User: The target is a YdhG-like domain-containing protein.

Target sequence: MPASIPDKPLNEIKRDDLLHLQMIIEQALLNAELLFKWKTPFFYVDKRPICYLNQTKDYVDVGFWNATHLTVFQEFMTADGRKMIKSLRYESIEAINDDVLTAVVKETYEIREKNSGNRFFY

Starting binder: MNKYGISREEAMDQFFEDIDLLSELYGAPEEKKQKMKERLKNLSDEELLELYAEFGGPNNLEKWFKDLAKKV

In silico complex, binder last:
Amino acid sequence: MPASIPDKPLNEIKRDDLLHLQMIIEQALLNAELLFKWKTPFFYVDKRPICYLNQTKDYVDVGFWNATHLTVFQEFMTADGRKMIKSLRYESIEAINDDVLTAVVKETYEIREKNSGNRFFY
Amino acid sequence: MNKYGISREEAMDQFFEDIDLLSELYGAPEEKKQKMKERLKNLSDEELLELYAEFGGPNNLEKWFKDLAKKV
Repeated sequence: MPASIPDKPLNEIKRDDLLHLQMIIEQALLNAELLFKWKTPFFYVDKRPICYLNQTKDYVDVGFWNATHLTVFQEFMTADGRKMIKSLRYESIEAINDDVLTAVVKETYEIREKNSGNRFFY
Repeated sequence: MNKYGISREEAMDQFFEDIDLLSELYGAPEEKKQKMKERLKNLSDEELLELYAEFGGPNNLEKWFKDLAKKV
């Protein structure tokens, strides 16, 4: 029987914390549909993705779709070289701020139909 | 179930949805979108399933889409 690997996480974000993020996102969107795209949970409204939860070894991303027109709390977000997606990136449980997350989710929903794709690979 | 856990038909359906979604996000013209789909149709089963397994998550989607778009 193989020895158990210690479960000490570097960022201390665990399944219960991911469920908390899911709850906040769903409360902010009211009628979100959870779908898996690219093996990752995505939150859709009216057939449009709004955001997704992506856990890596070092952090959890809440990634926001079509994000170029976002204005709120931009000091807390990173594009990380991406042109159309920005993230709230949590490296620990202490970094999670429910009010910031709610506001960014709501604004992403509000701007969801703004077309920034006219800039295809310029 | 093959070693990738998905049939060719399922992978093709998912890629077509992915191309539609990413074309809207990045503003790809209809002609380019259709050429990307045609390229995928011409892949062998193994090539398509390897492409499906290569996807590294949503943080990789822009690079994945740009690389596909450059080939057409």

No binder here has been made or tested, so all structures and binding effects are predictions.

The first trial is Tyr26His, in the binder's helix 1, where the tyrosine rests on target Met84. Does it tighten or loosen the modelled complex?

Expert: It tightens the modelled complex and becomes the parent sequence. The pose shifts, and His26 hydrogen-bonds to target Ser116 while touching Asn118, Phe120 and Phe121. A smaller polar side chain may suit this C-terminal tail of the target.

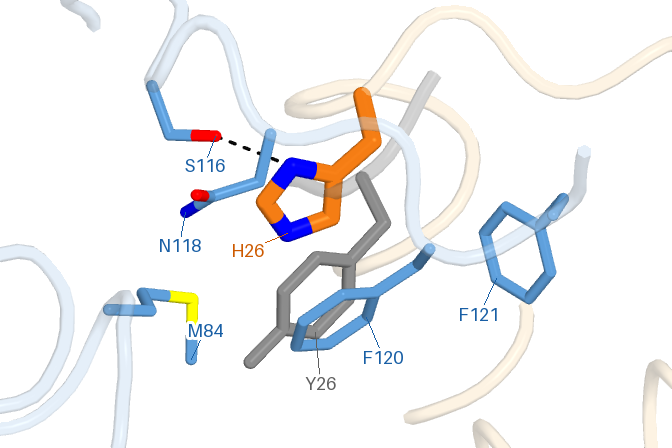
Tyr26His, with the old binder laid onto the new pose: old side chain gray, new one orange, and target Met84, Ser116, Asn118, Phe120 and Phe121 blue. Throughout, dashed lines are the polar contacts of just the one model drawn; the text counts only contacts that most of the models share.

User: Phe15Trp enlarges a helix 1 ring lying against target Trp38. My colleague wonders whether it binds better or worse than the parent sequence. What is your opinion?

Expert: It is predicted to bind far worse. Trp15 still meets target Trp38, but binder Tyr52 loses its hydrogen bond to that residue's backbone, perhaps through crowding.

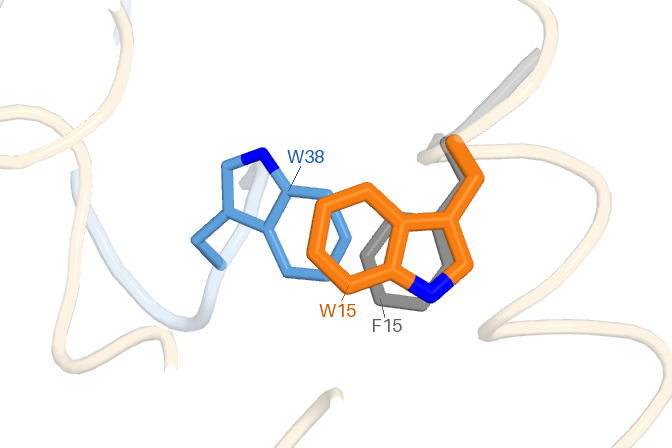
Phe15Trp beside target Trp38.

User: Binder Leu22, in helix 1, touches target Met84 and Phe121, and Lys66, in helix 4, touches target Phe120. How does Leu22Val/Lys66Trp alter recognition?

Expert: Predicted recognition worsens. Val22 keeps target Met84 but loses Phe121, while Trp66 reaches both phenylalanines. Valine may be too short, though either mutation could be responsible.

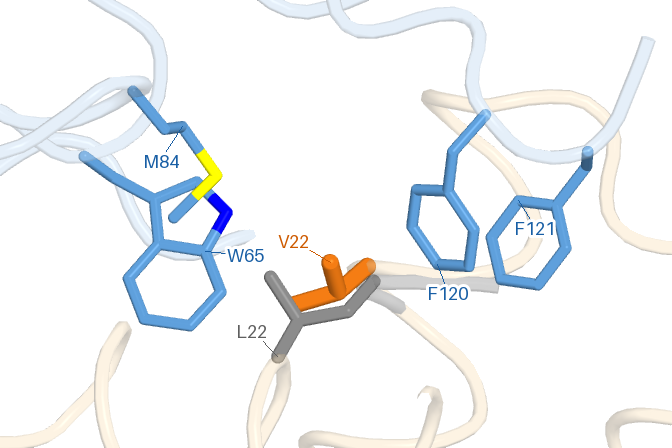
Leu22Val with target Trp65, Met84, Phe120 and Phe121.

User: State how Leu22Tyr, replacing that same leucine between target Met84 and Phe121, alters the interaction.

Expert: The computed interaction is diminished. Tyr22 keeps both partners and adds target Trp65, but binder His26 loses target Asn118. The larger ring may disturb the neighbouring fit.

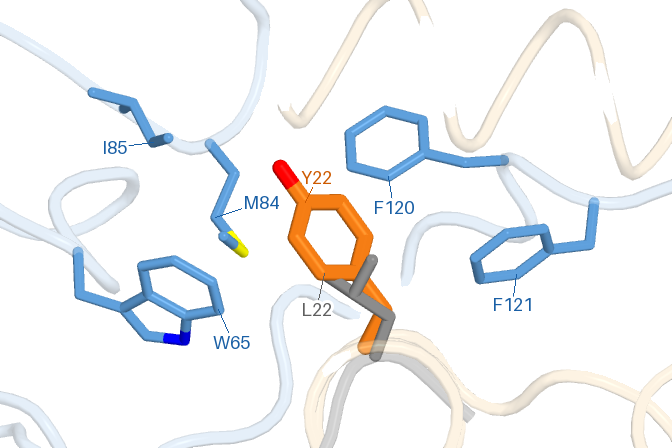
Leu22Tyr with target Trp65, Met84 and Phe121.

User: In helix 4, binder Phe65 leans on target Trp38. Tell me plainly whether Phe65Tyr helps or harms binding.

Expert: Neither, really, in the prediction, so the parent sequence stays. Tyr65 lies against target Phe120 and Tyr122 instead, and gains and losses elsewhere may cancel out.

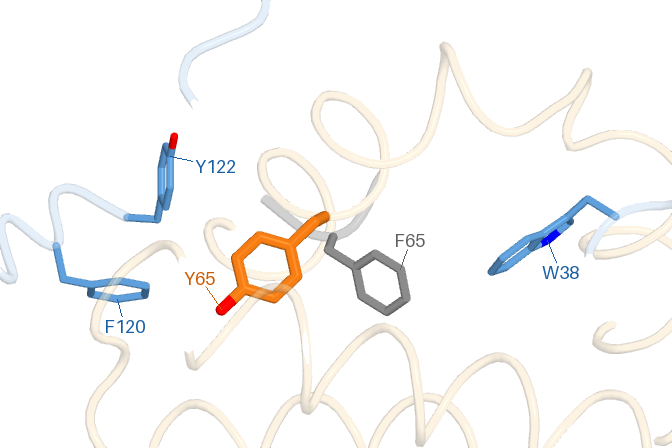
Phe65Tyr with target Trp38, Phe120 and Tyr122.

User: Binder Glu17, in helix 1, forms a salt bridge with target Lys37 and a hydrogen bond with Tyr44. Gly57, in a binder loop, grazes target Trp38. Does Glu17Tyr/Gly57Leu tighten or loosen the complex?

Expert: It loosens the modelled complex greatly, leaving no reliable pose from which to read contacts. Losing the charge pair or the glycine's flexibility could each be costly.

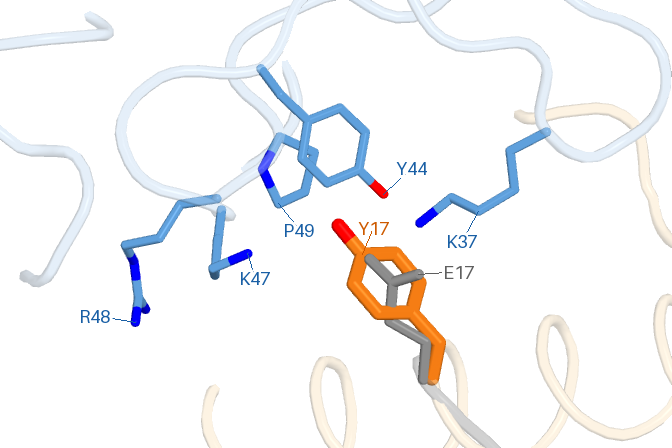
Glu17Tyr laid onto the earlier pose, near target Lys37 and Tyr44.

User: Binder Asp18, in helix 1, pairs with target Lys37, hydrogen-bonds to Trp38 and touches Trp65. My colleague asks how Asp18Ala compares with the parent sequence.

Expert: Predicted binding is comparable, and the mutation is not kept. Ala18 only rests against target Trp38, while binder Gln14 and Glu17 gain contacts with that tryptophan, possibly making up for the lost polar bonds.

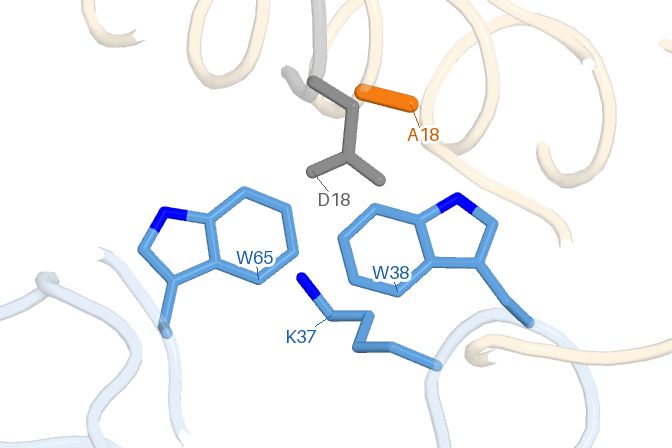
Asp18Ala with target Lys37, Trp38 and Trp65.

User: Binder Glu24, in helix 1, forms a salt bridge with target Arg48, and Pro58, in helix 4, sits on target Thr40, Phe42 and Tyr52. How does Glu24Asp/Pro58Leu alter recognition?

Expert: Recognition worsens sharply in the model. Both new residues keep those partners, but binder Asn59 loses its hydrogen bonds to target Tyr52 and Asp61. Leucine may displace its neighbour, although the trial does not separate the mutations.

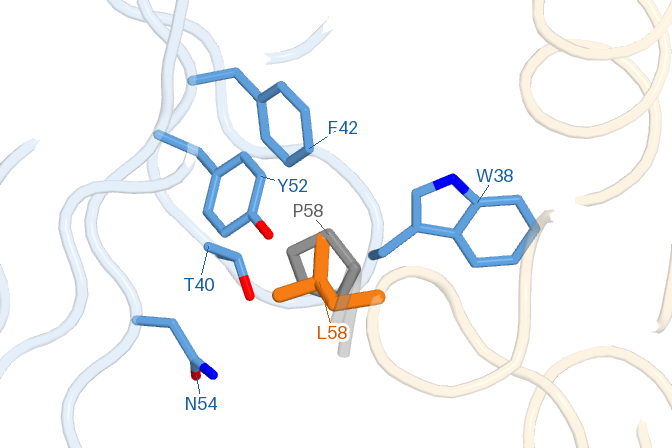
Pro58Leu with target Thr40, Phe42 and Tyr52.

User: Binder Leu21, in helix 1, contacts target Pro49 and Trp65, while binder Phe65 contacts target Trp38. Does Leu21His/Phe65Glu help or harm?

Expert: It harms predicted binding badly, and the binder cannot be placed with confidence. Polar side chains probably suit these hydrophobic contacts poorly, though each mutation's share is unknown.

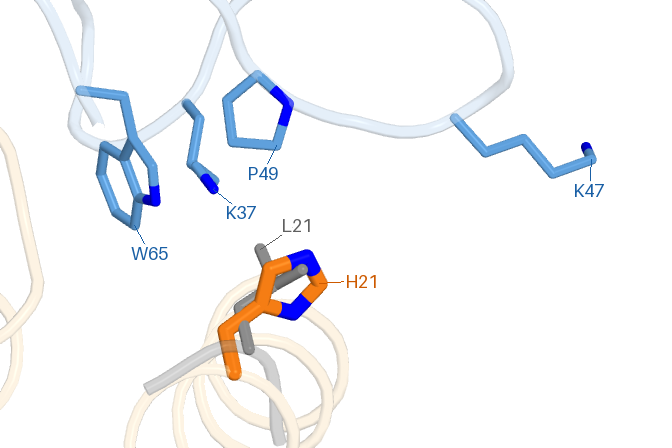
Leu21His laid onto the earlier pose, near target Pro49 and Trp65.

User: Binder His26 touches Ser116, Asn118, Phe120 and Phe121 in the target's tail, and binder Phe65 is still on target Trp38. Does His26Asn/Phe65Tyr tighten or loosen the complex?

Expert: It tightens the computed complex, and both mutations enter the parent sequence. Asn26 hydrogen-bonds to the backbone of target Phe121 and Tyr122 and, through its own backbone, to Ser116. Tyr65 settles against target Met84 and Tyr122. Since Phe65Tyr alone changes little, the asparagine's hold on the tail probably makes the difference, perhaps with the tyrosine's help.

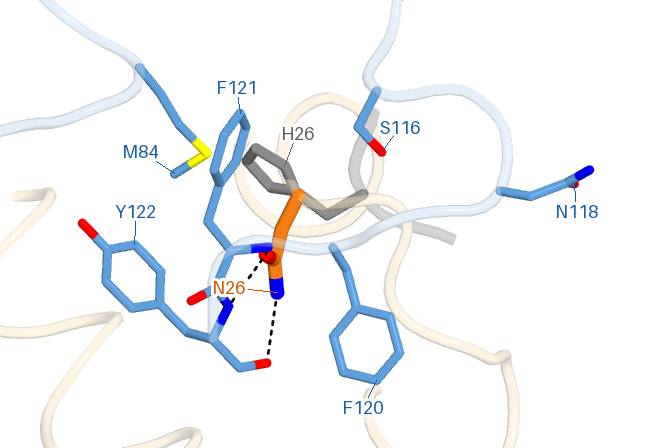
His26Asn with target Ser116, Phe120, Phe121 and Tyr122.

User: In helix 3, binder Phe55 lies against target Trp38. Does Phe55Val make the complex tighter or looser?

Expert: Tighter, by the prediction, and it joins the parent sequence. Val55 still touches target Trp38 and no contact is gained, so the contacts do not explain the improvement.

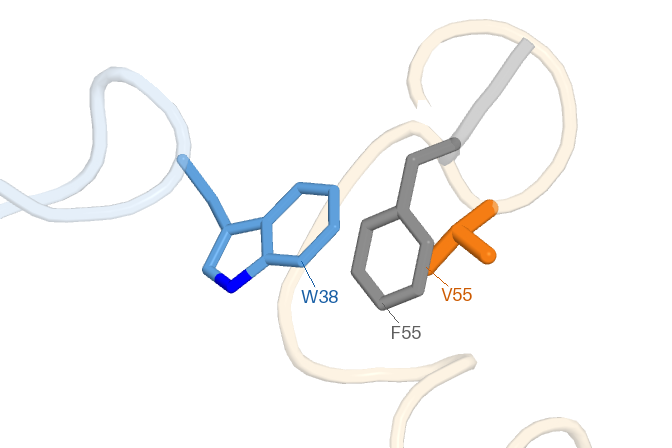
Phe55Val beside target Trp38.

User: Binder Asn26 holds the target's tail. Binder Glu62, in helix 4, hydrogen-bonds to target Tyr122 and the backbone of Lys83, Met84 and Ile85. My colleague wants your opinion: does Asn26Ile/Glu62Met bind more strongly or more poorly?

Expert: Far more poorly, according to the model. Ile26 touches only target Met84, and Met62 touches target Arg82 and Met84. Neither hydrophobic side chain replaces the hydrogen bonds, which likely explains the drop.

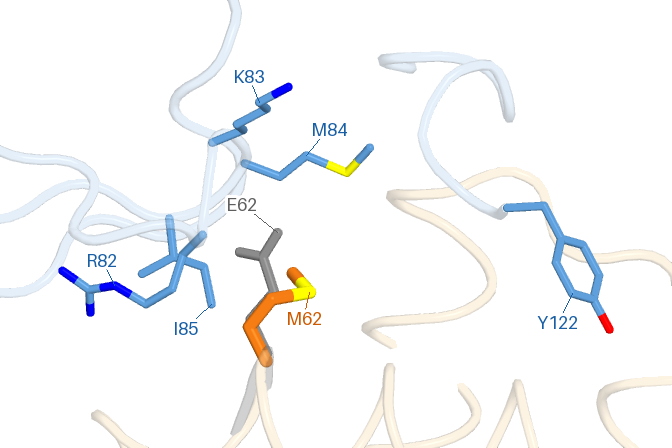
Glu62Met with target Arg82, Lys83, Met84, Ile85 and Tyr122.

User: Binder Leu22 now rests on target Trp65 and Met84, and Asn59, in helix 4, hydrogen-bonds to target Tyr52 and Asp61. How does Leu22Tyr/Asn59His alter recognition?

Expert: Predicted recognition becomes much worse. Tyr22 keeps the leucine's partners, but His59 merely brushes target Asn54 and Arg82, and binder Asn26 loses its bonds to the tail. The polar losses at both sites may contribute.

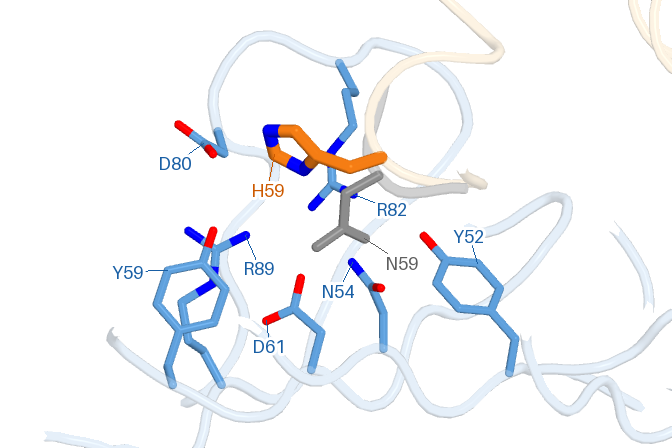
Asn59His with target Tyr52, Asn54, Asp61 and Arg82.

User: Ala28, in a binder loop, hardly reaches target Phe120. State how Ala28Leu alters the interaction.

Expert: It leaves the modelled interaction essentially unaltered and is not carried forward. Leu28 only skims target Phe120 and Tyr122, probably too peripheral for the added bulk to matter.

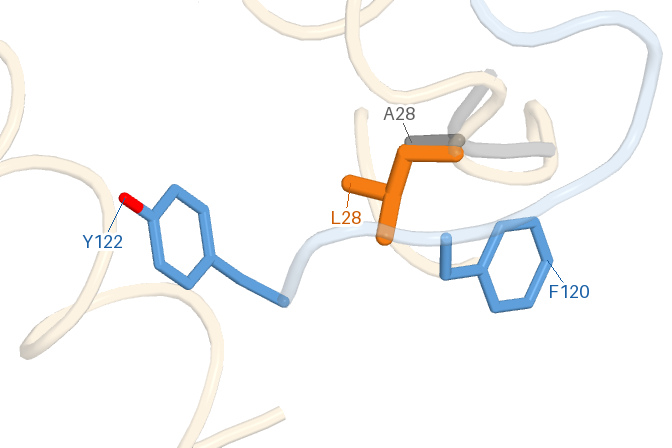
Ala28Leu with target Phe120 and Tyr122.

User: Glu62Leu replaces the glutamate bonded to target Tyr122 and the backbone from Lys83 to Ile85. Plainly, does it help or harm?

Expert: It harms predicted binding. The pose shifts, and Leu62 makes only glancing contact with target Lys83, Met84 and Asn118. This suggests that the carboxylate, which can accept hydrogen bonds from backbone amides, anchors the binder on that loop.

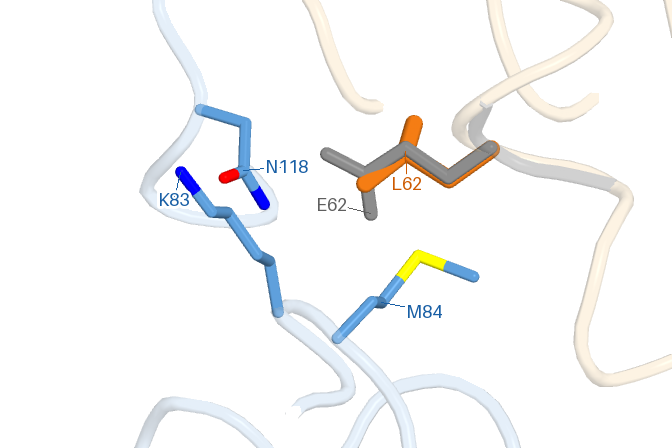
Glu62Leu, with the old binder laid onto the new pose, near target Lys83, Met84 and Asn118.

User: Binder Lys32, in helix 2, hydrogen-bonds to the backbone of target Tyr122, and Gly56, in a binder loop, just brushes target Trp38. Does Lys32Trp/Gly56Phe tighten or loosen the complex?

Expert: It loosens the computed complex severely, and no dependable pose emerges. The lost bond or a bulky ring in the loop might be responsible.

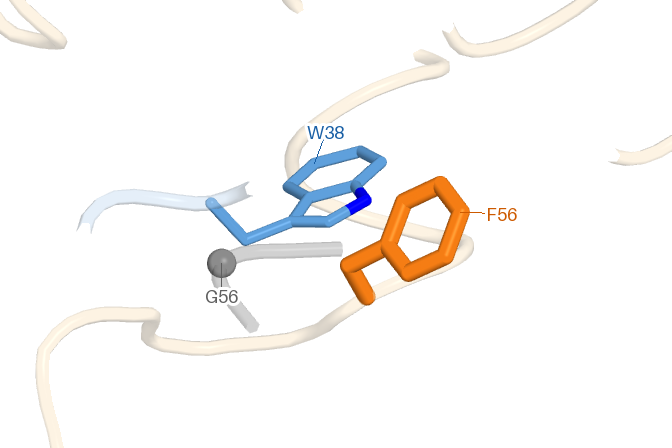
Gly56Phe laid onto the earlier pose, beside target Trp38.

User: My colleague asks about Leu22Tyr alone in the current parent sequence, where the leucine meets target Trp65 and Met84. Is binding stronger or poorer?

Expert: It is predicted to be poorer. Tyr22 keeps both partners, but binder Leu25 loses target Trp65, and binder Asn26 loses its bond to target Phe121. Again the ring seems to unsettle its neighbours.

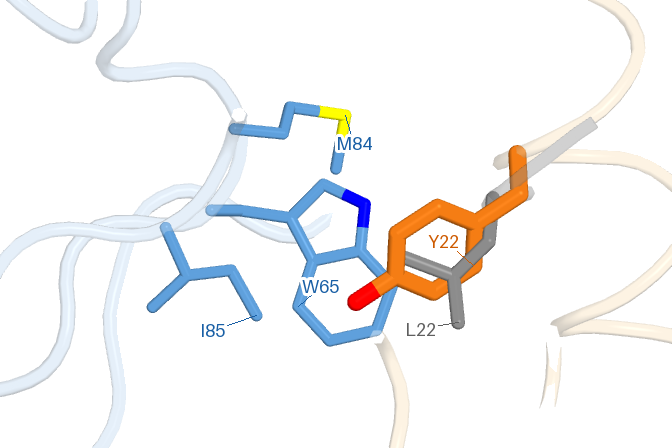
Leu22Tyr with target Trp65, Met84 and Ile85.

User: Which design ranks best overall, and what does this target want from a binder?

Expert: The best carries Tyr26Asn/Phe55Val/Phe65Tyr relative to the start. It is predicted to bind far better than the start, with a confidently modelled interface.

Its sequence: MNKYGISREEAMDQFFEDIDLLSELNGAPEEKKQKMKERLKNLSDEELLELYAEVGGPNNLEKWYKDLAKKV

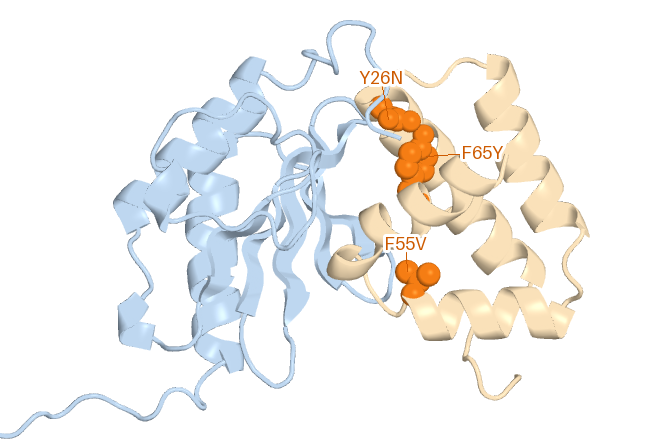
The final complex, with the target pale blue, the binder pale orange and side chains that differ from the start as orange spheres.

The predictions favor a hydrophobic centre on binder helices 1 and 4. Leu21, Leu22, Leu25 and Leu61 gather around target Trp65, and Pro58 sits on the target's strands. Binder Phe15 and Val55 contact target Trp38, and at both positions the smaller of the residues tried fares better.

Around that centre, they favor polar side chains: Asn26 for the backbone of the target's tail, Asn59 for target Tyr52 and Asp61, and Glu62 for the target loop from Lys83 to Ile85, with binder Tyr65 against target Met84 and Tyr122. Binder Glu17 and Glu24 supply negative charges for target Lys37 and Arg48, though neither is varied alone. Binder position 18 tolerates alanine, and position 28 leucine.

They disfavor tryptophan at binder position 15, tyrosine at 22 and hydrophobic replacements for Glu62. Less certainly, because the evidence comes from paired mutations, they also argue against replacing Pro58 or Asn59, putting histidine at 21 or a negative charge at 65, and swapping the loop glycines at 56 and 57 for bulky residues.